Q: What surface does this minibinder cover on its target, a CcdB family protein from an unclassified Nitrospirillum?

The target sequence is MAQLDLYCLPRRPGFILEVQANLLIGLSTAAVVPLLPQQADLRILERLNPVFNIDGIVHVMLTQSIATVPRKELGPPVSSLNSQHYFDVINALDMLISGS

The starting binder is SPQVLKVIAIVLVNLRAAKLEKAVKEGKISEKEYSDHLSTLKLMGVKFIEAVDEIEEKGSSEELIKKVARNGRYFLDKVAEINELLAKASN

Computed backbone of the complex, before any changes:
Amino acid sequence: MAQLDLYCLPRRPGFILEVQANLLIGLSTAAVVPLLPQQADLRILERLNPVFNIDGIVHVMLTQSIATVPRKELGPPVSSLNSQHYFDVINALDMLISGS
Amino acid sequence: SPQVLKVIAIVLVNLRAAKLEKAVKEGKISEKEYSDHLSTLKLMGVKFIEAVDEIEEKGSSEELIKKVARNGRYFLDKVAEINELLAKASN
């Protein structure tokens, strides 16, 4: 369980990205954001909705759909987002809160 | 709502921890300043989020609402303190 861990979405393509700060990992609550395969009709705001290639498929981080879940409801992670993407994730969270 | 409060708190902790880490790596704050601020940020964030979790688990009461408000104020005061530190360090 760590920041940038990926979990499978139930019954659909895509992932749940854990955006919890590492210093908060011990909490029973986790913050998560959906990563969905990119589709032509999916609205993307460049900074707010970064894209990542995962297993050859481009996924969109839907930062506006951030939520908290009980950590016990997350299964084991299936992978993690490459650490090169960390600042894109942080910038998306910054845009969500500050709008700048 | 309790979910919105937790999202905001977790994101603010993420952002401030990332900026503190960048500042210490760039030599703009000392290792001691980094460690002390990170430790306090964690403590205040955990206390606030756990208070919000308690409302979700047990339902609201006057006592729990006051705890959330108090812990939230302490957390936001710490976030503001870190903002001021980082602003001065960026000179």
């Amino acid at each position: 369980m760590a920041q940038l861990d990926l979990y499978c979405l139930p019954r659909r393509p895509g992932f749940i990205l854990e955006v919890q700060a590492n210093l908060l990992i011990g909490l029973s609550t986790a913050a998560v954001v959906p990563l969905l395969p990119q589709q032509a009709d999916l609205r993307i705001l460049e900074r707010l909705n970064p894209v990542f290639n995962i297993d050859g498929i481009v996924h969109v981080m839907l930062t506006q759909s951030i939520a908290t879940v009980p950590r016990k409801e997350l299964g084991p992670p299936v992978s993690s987002l490459n650490s090169q993407h960390y600042f894109d994730v942080i910038n998306a969270l910054d845009m969500l809160i500050s709008g700048s | 709502s309790p979910q919105v409060l937790k999202v905001i708190a977790i994101v603010l902790v993420n952002l401030r921890a990332a900026k503190l880490e960048k500042a210490v790596k760039e030599g703009k704050i000392s290792e001691k300043e980094y460690s002390d601020h990170l430790s306090t940020l964690k403590l205040m964030g955990v206390k606030f989020i756990e208070a919000v979790d308690e409302i979700e688990e047990k339902g609201s009461s006057e006592e729990l609402i006051k705890k959330v408000a108090r812990n939230g104020r302490y957390f936001l005061d710490k976030v503001a303190e870190i903002n001021e530190l980082l602003a001065k360090a960026s000179n």

A: A largely hydrophobic one. The binder's first helix lies across the target's C-terminal helix (Y86 to I97) and nearby strand and loop residues, including I66. Its second helix meets the target loop bearing L23 and L27. All structures and outcomes here are computed, and none has been checked by experiment.

Q: Each change is made to the incumbent, the best binder so far. A18, in the first helix, touches target Y86 and I90. Is the A18E variant predicted to bind more tightly than the starting design?

A: No, predicted binding is weaker. Glutamate keeps Y86 but loses I90, while binder N14 loses target L93 and binder D53 loses its hydrogen bond to target T29. A longer, charged side chain probably fits poorly against this nonpolar patch.

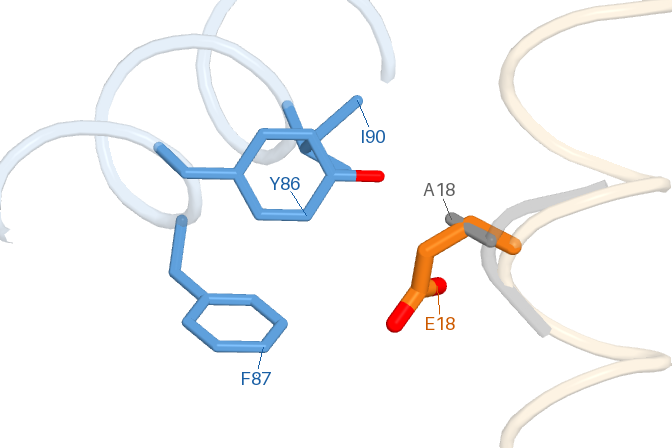
A18E beside target Y86, F87 and I90, with the old side chain gray, the new one orange and target residues blue. These views use one predicted model apiece and draw its polar contacts as dashes; the text counts only contacts that most of the models share.

Q: L15, a turn earlier, rests against target I90, L93 and D94. After L15M, is the binder expected to bind more or less avidly?

A: Less avidly, it seems. Methionine retains only D94, and binder N14 shifts from target L93 to I90. Both side chains are hydrophobic, so the compact, branched shape of leucine may suit this spot better than a flexible chain.

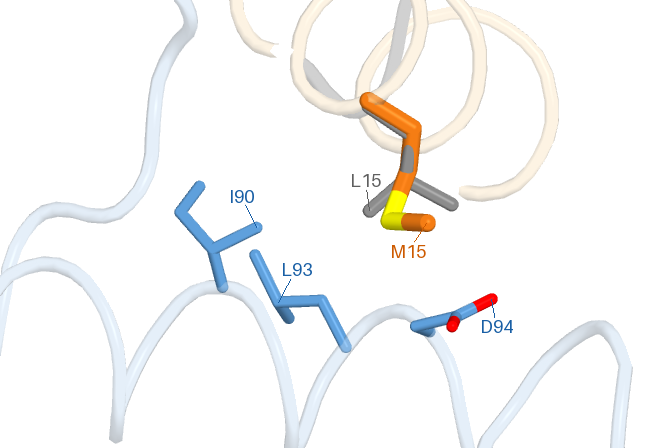
L15M with target I90, L93 and D94.

Q: Take V11A+L15Y+V46N. V11 contacts target L93 and I97, L15 sits beside it on the same target helix, and V46, in the binder's second helix, meets target L27. Which way does predicted binding move?

A: Sharply downward, and the binder can no longer be placed reliably. Alanine removes nonpolar bulk, tyrosine adds a large ring, and asparagine puts a polar group against a leucine. Any of these could hurt, and their effects cannot be separated.

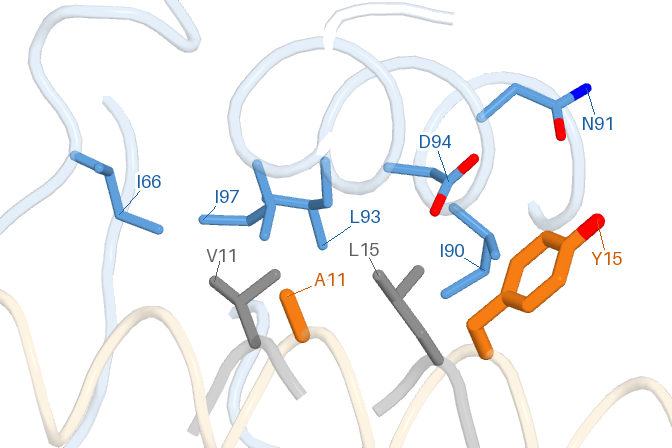
L15Y and V11A with target I66, I90, N91, L93, D94 and I97.

Q: I8, in the first helix, only grazes target I97. Can I order I8R without expecting to lose binding?

A: Yes, binding is predicted to improve, and this design becomes the incumbent. Arginine also just brushes I97, while binder K6 loses target T29 and binder A18 loses target I90, so the contacts do not explain the gain. A long, charged side chain may simply suit the interface's edge better than isoleucine.

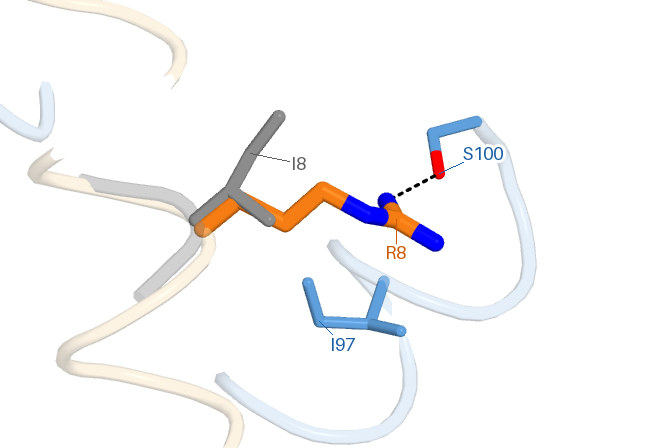
I8R with target I97 and S100.

Q: T40, in the second helix, has no lasting contact with the target. Is T40A a predicted upgrade or downgrade?

A: Neither; a sideways move, so T40 stays. Alanine makes no consistent contact either. It generally favors helices more than threonine does, but that brings no evident benefit at this distance from the target.

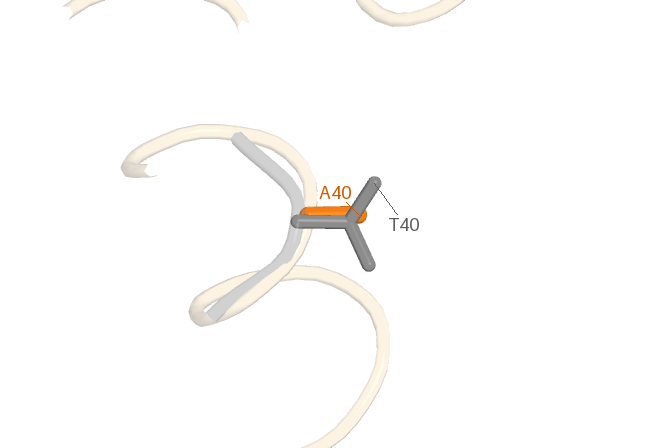
T40A, with no target residue close enough to be drawn.

Q: E50, farther along that helix, lies against target L27 in the incumbent. Rate E50M for its predicted effect on binding.

A: Harmful, most likely. Methionine still touches L27, and binder K6 gains a hydrogen bond to target T29, so the contacts leave the decline unexplained. Perhaps the position is exposed enough to prefer a charged group, despite the leucine beside it.

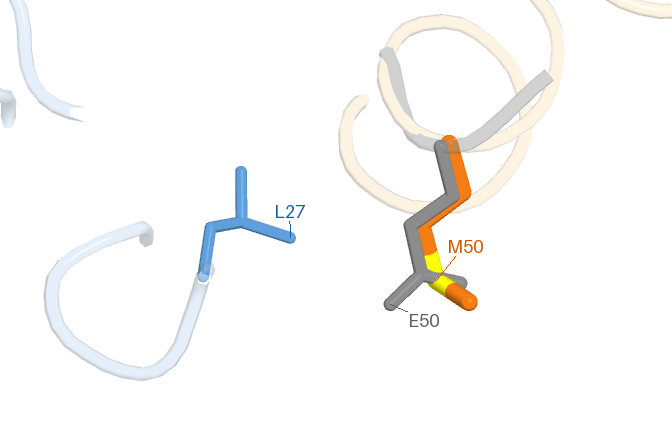
E50M beside target L27.

Q: L38, also in the second helix, contacts target L23. Is the L38M variant predicted to bind more tightly than the incumbent?

A: Yes, it is modelled as binding more tightly, and M38 joins R8 in the incumbent. Methionine keeps the L23 contact, and binder K6 gains a hydrogen bond to target T29. That bond also appears with E50M, so it is an unconvincing explanation alone. A slender, flexible side chain may settle more comfortably against this loop leucine.

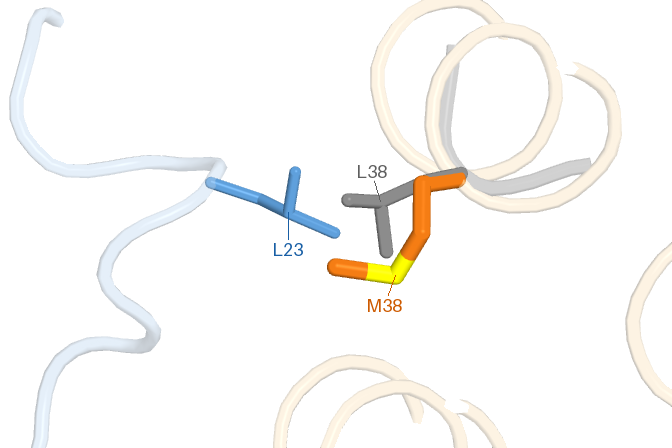
L38M beside target L23.

Q: Consider M38W+G45H+D53E, all in the second helix. M38 touches target L23, G45 lightly skims target L24, and D53 now rests against target T29. Is the binder expected to bind more or less avidly?

A: Far less avidly, it seems, with no trustworthy arrangement of the complex. Every change enlarges a side chain facing the target. Tryptophan or histidine could crowd the loop leucines, but no single change can be blamed.

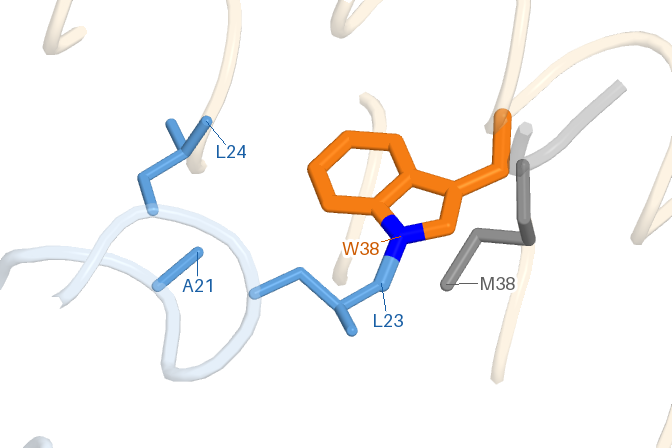
M38W with target A21, L23 and L24.

Q: In the first helix, V7 touches target I66 and A67, and V11 touches target L93 and I97. N14 hydrogen-bonds to target Q3 and the V19 backbone, and contacts A21, I90 and L93. For V7I+V11I+N14D, which way does predicted binding move?

A: Upward: predicted binding improves, and all three changes enter the incumbent. I7 keeps target I66 but loses A67, while I11 reaches I66 as well as L93 and I97. D14 trades the old hydrogen bonds for one to the target's A21 backbone, and lies against Q20, A21 and L93.

Elsewhere, binder L12 gains target I97 and binder A18 gains target Y86. Binder Q3, V13 and E50 lose their links to the target's T68 backbone, A21 and L27, respectively. The larger isoleucines plausibly fill the hydrophobic surface better, and aspartate is a good acceptor for a backbone NH, but the credit belongs to the combination.

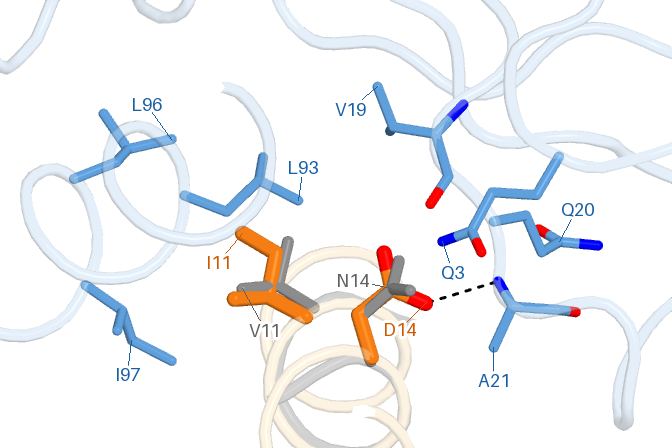
N14D and V11I with target Q3, V19, Q20, A21, L93, L96 and I97.

Q: I10, in the same helix, sits against target Q20, L24 and A31. Can I order I10Y without expecting to lose binding?

A: Yes, predicted binding holds steady, though without a gain I10 stays. Tyrosine keeps those partners, adds target L27, A30 and T68, and hydrogen-bonds to both the side chain and backbone of T29. Binder D14 gains target I90 and a bond to target Q3, and binder E50 regains target L27, but binder K6 loses its bond to T29. That loss, or the cost of burying a hydroxyl, may offset the additions. A wider footprint need not mean a better design.

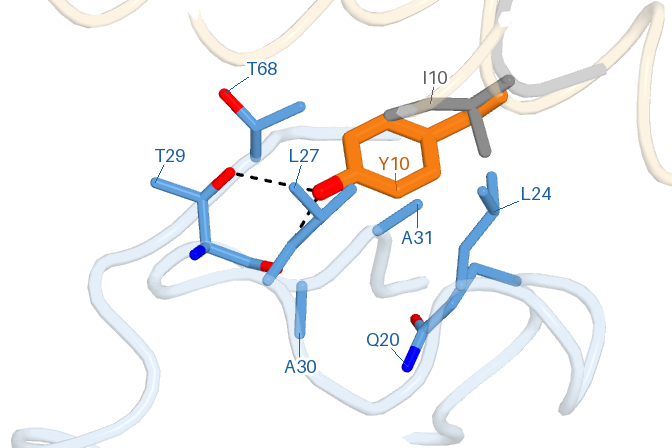
I10Y with target Q20, L24, L27, T29, A30, A31 and T68.

Q: K42, in the second helix, leans on target L23. Is K42V a predicted upgrade or downgrade?

A: A large downgrade, and the prediction no longer settles on a dependable complex. Lysine's long hydrocarbon stem can cover a leucine while its charged tip stays in water. Valine lacks both the reach and the charge, and is less suited to a helix, any of which might matter.

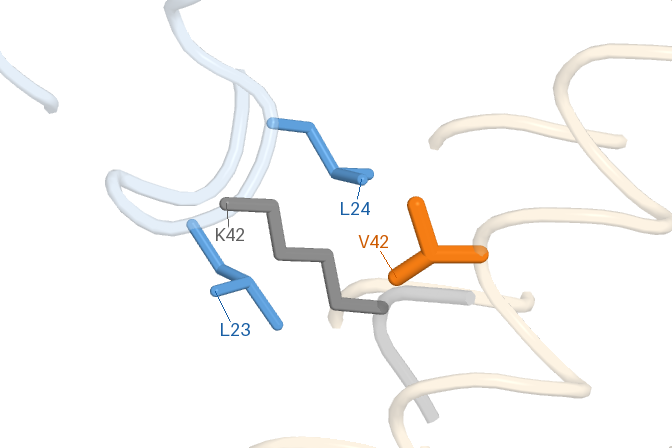
K42V with target L23 and L24.

Q: Back in the first helix, I7 contacts target I66. Rate I7A for its predicted effect on binding.

A: Very harmful, most likely. Alanine still touches I66 and adds A67, while binder I11 gains target V19 and binder K42 gains target L24. However, binder K6 loses target T29 and T68, and binder I10 loses target L24. Removing the branched side chain probably leaves space unfilled and lets the helix shift.

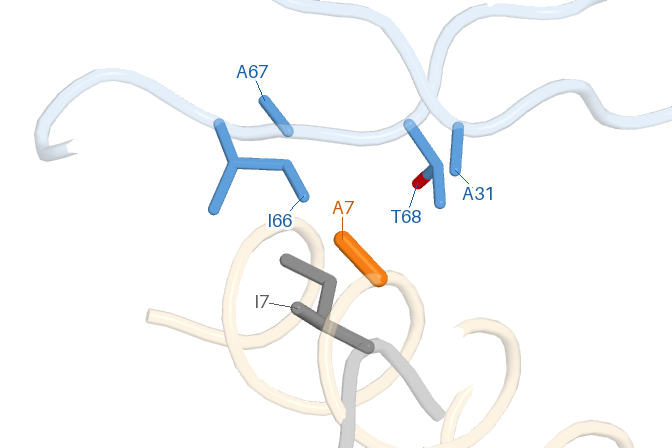
I7A with target A31, I66, A67 and T68.

Q: I49, in the second helix, rests on target L27. Is the I49H variant predicted to bind more tightly than the incumbent?

A: No, predicted binding is weaker. Histidine still meets L27, but again binder K6 loses target T29 and T68, and binder I10 loses target L24. A flat, polar ring is presumably a poorer partner for leucine than an aliphatic side chain.

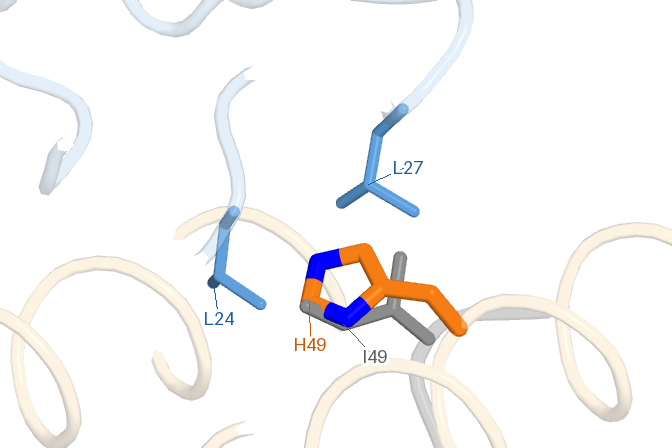
I49H with target L24 and L27.

Q: In the present incumbent, L15 touches only target D94. After L15M in this setting, is the binder expected to bind more or less avidly?

A: Less avidly again, it seems. Methionine keeps D94 and nothing else shifts, so the contacts offer no explanation. The earlier loss of target I90 and L93 therefore may not be the whole story. Leucine's shape or lower flexibility could matter in both settings.

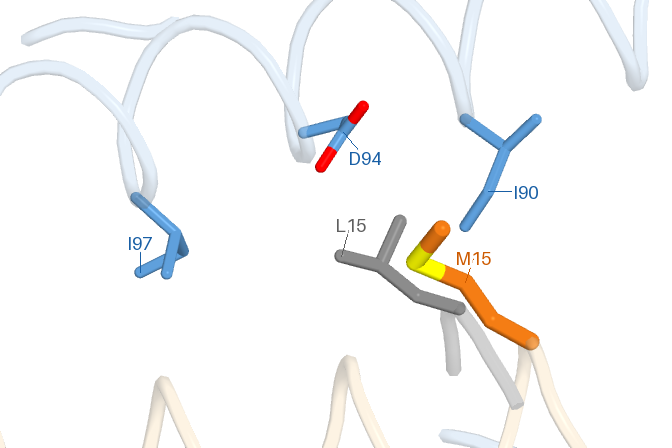
L15M with target I90, D94 and I97.

Q: Return to K42, which lies against target L23. For K42Q, which way does predicted binding move?

A: Steeply downward, and the binder's placement becomes uncertain. Glutamine is unbranched near the backbone and comfortable in helices, so valine's awkward shape cannot account for both results. Both replacements are shorter and uncharged, which suggests that lysine's length, its charge or both are needed.

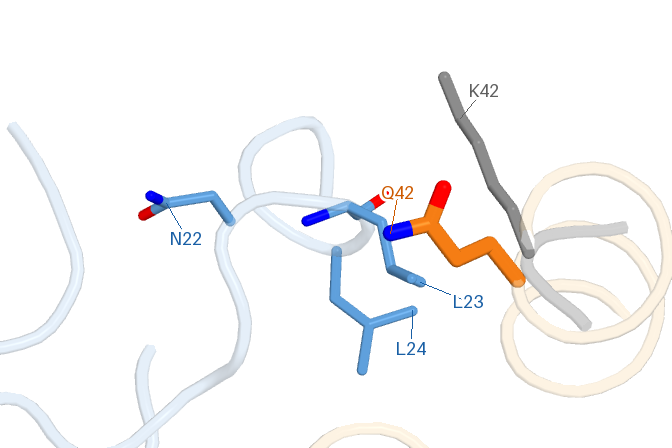
K42Q laid onto the earlier design's pose, with target N22, L23 and L24.

Q: Its neighbor L41 makes only glancing contact with target L23. Can I order L41I without expecting to lose binding?

A: No, predicted binding drops, so L41 stays. Isoleucine has no consistent target contact, binder K6 loses target T68, and binder I10 loses target L24. Branching closer to the backbone may disturb how the binder's helices sit together, which would let a peripheral residue affect the interface.

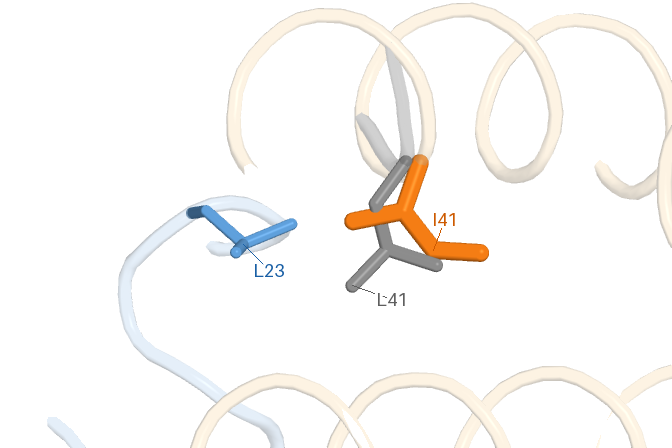
L41I beside target L23.

Q: Which design is best overall?

A: The one carrying V7I+I8R+V11I+N14D+L38M. It is predicted to bind far better than the starting design, with a confidently modelled interface.

Its sequence is SPQVLKIRAIILVDLRAAKLEKAVKEGKISEKEYSDHMSTLKLMGVKFIEAVDEIEEKGSSEELIKKVARNGRYFLDKVAEINELLAKASN

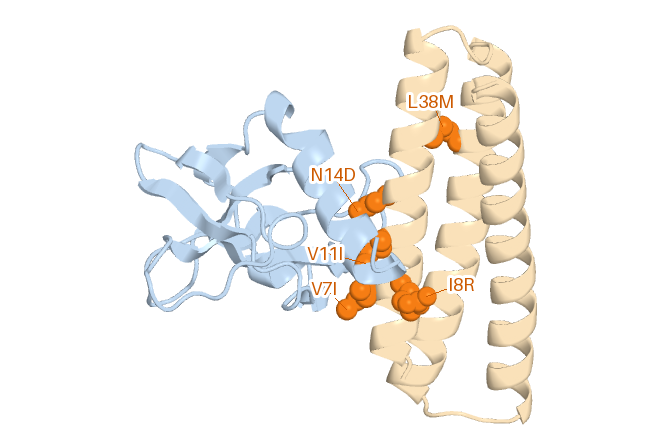
The whole final complex, with the target pale blue, the binder pale orange and side chains that differ from the start as orange spheres.

Q: What does this target want from a binder?

A: On the first helix, the predictions favor branched hydrophobic side chains: I7 and I11 against target I66, L93 and I97, and L15 by target D94. Position 10, over target L24 and A31, accepts isoleucine or tyrosine. Small A18 suits target Y86 and I90, and arginine is preferred to isoleucine at peripheral position 8. D14 bonds to the target's A21 backbone, though its support, like that for I11, comes only from a combined change.

On the second helix, they favor flexible M38 and long, charged K42 against target L23, with aliphatic V46 and I49 against target L27, and L41 and E50 left alone. They disfavor shrinking position 7 to alanine, methionine at 15 or 50, glutamate at 18, histidine at 49, shorter uncharged residues at 42, and enlarging positions 38, 45 and 53 together.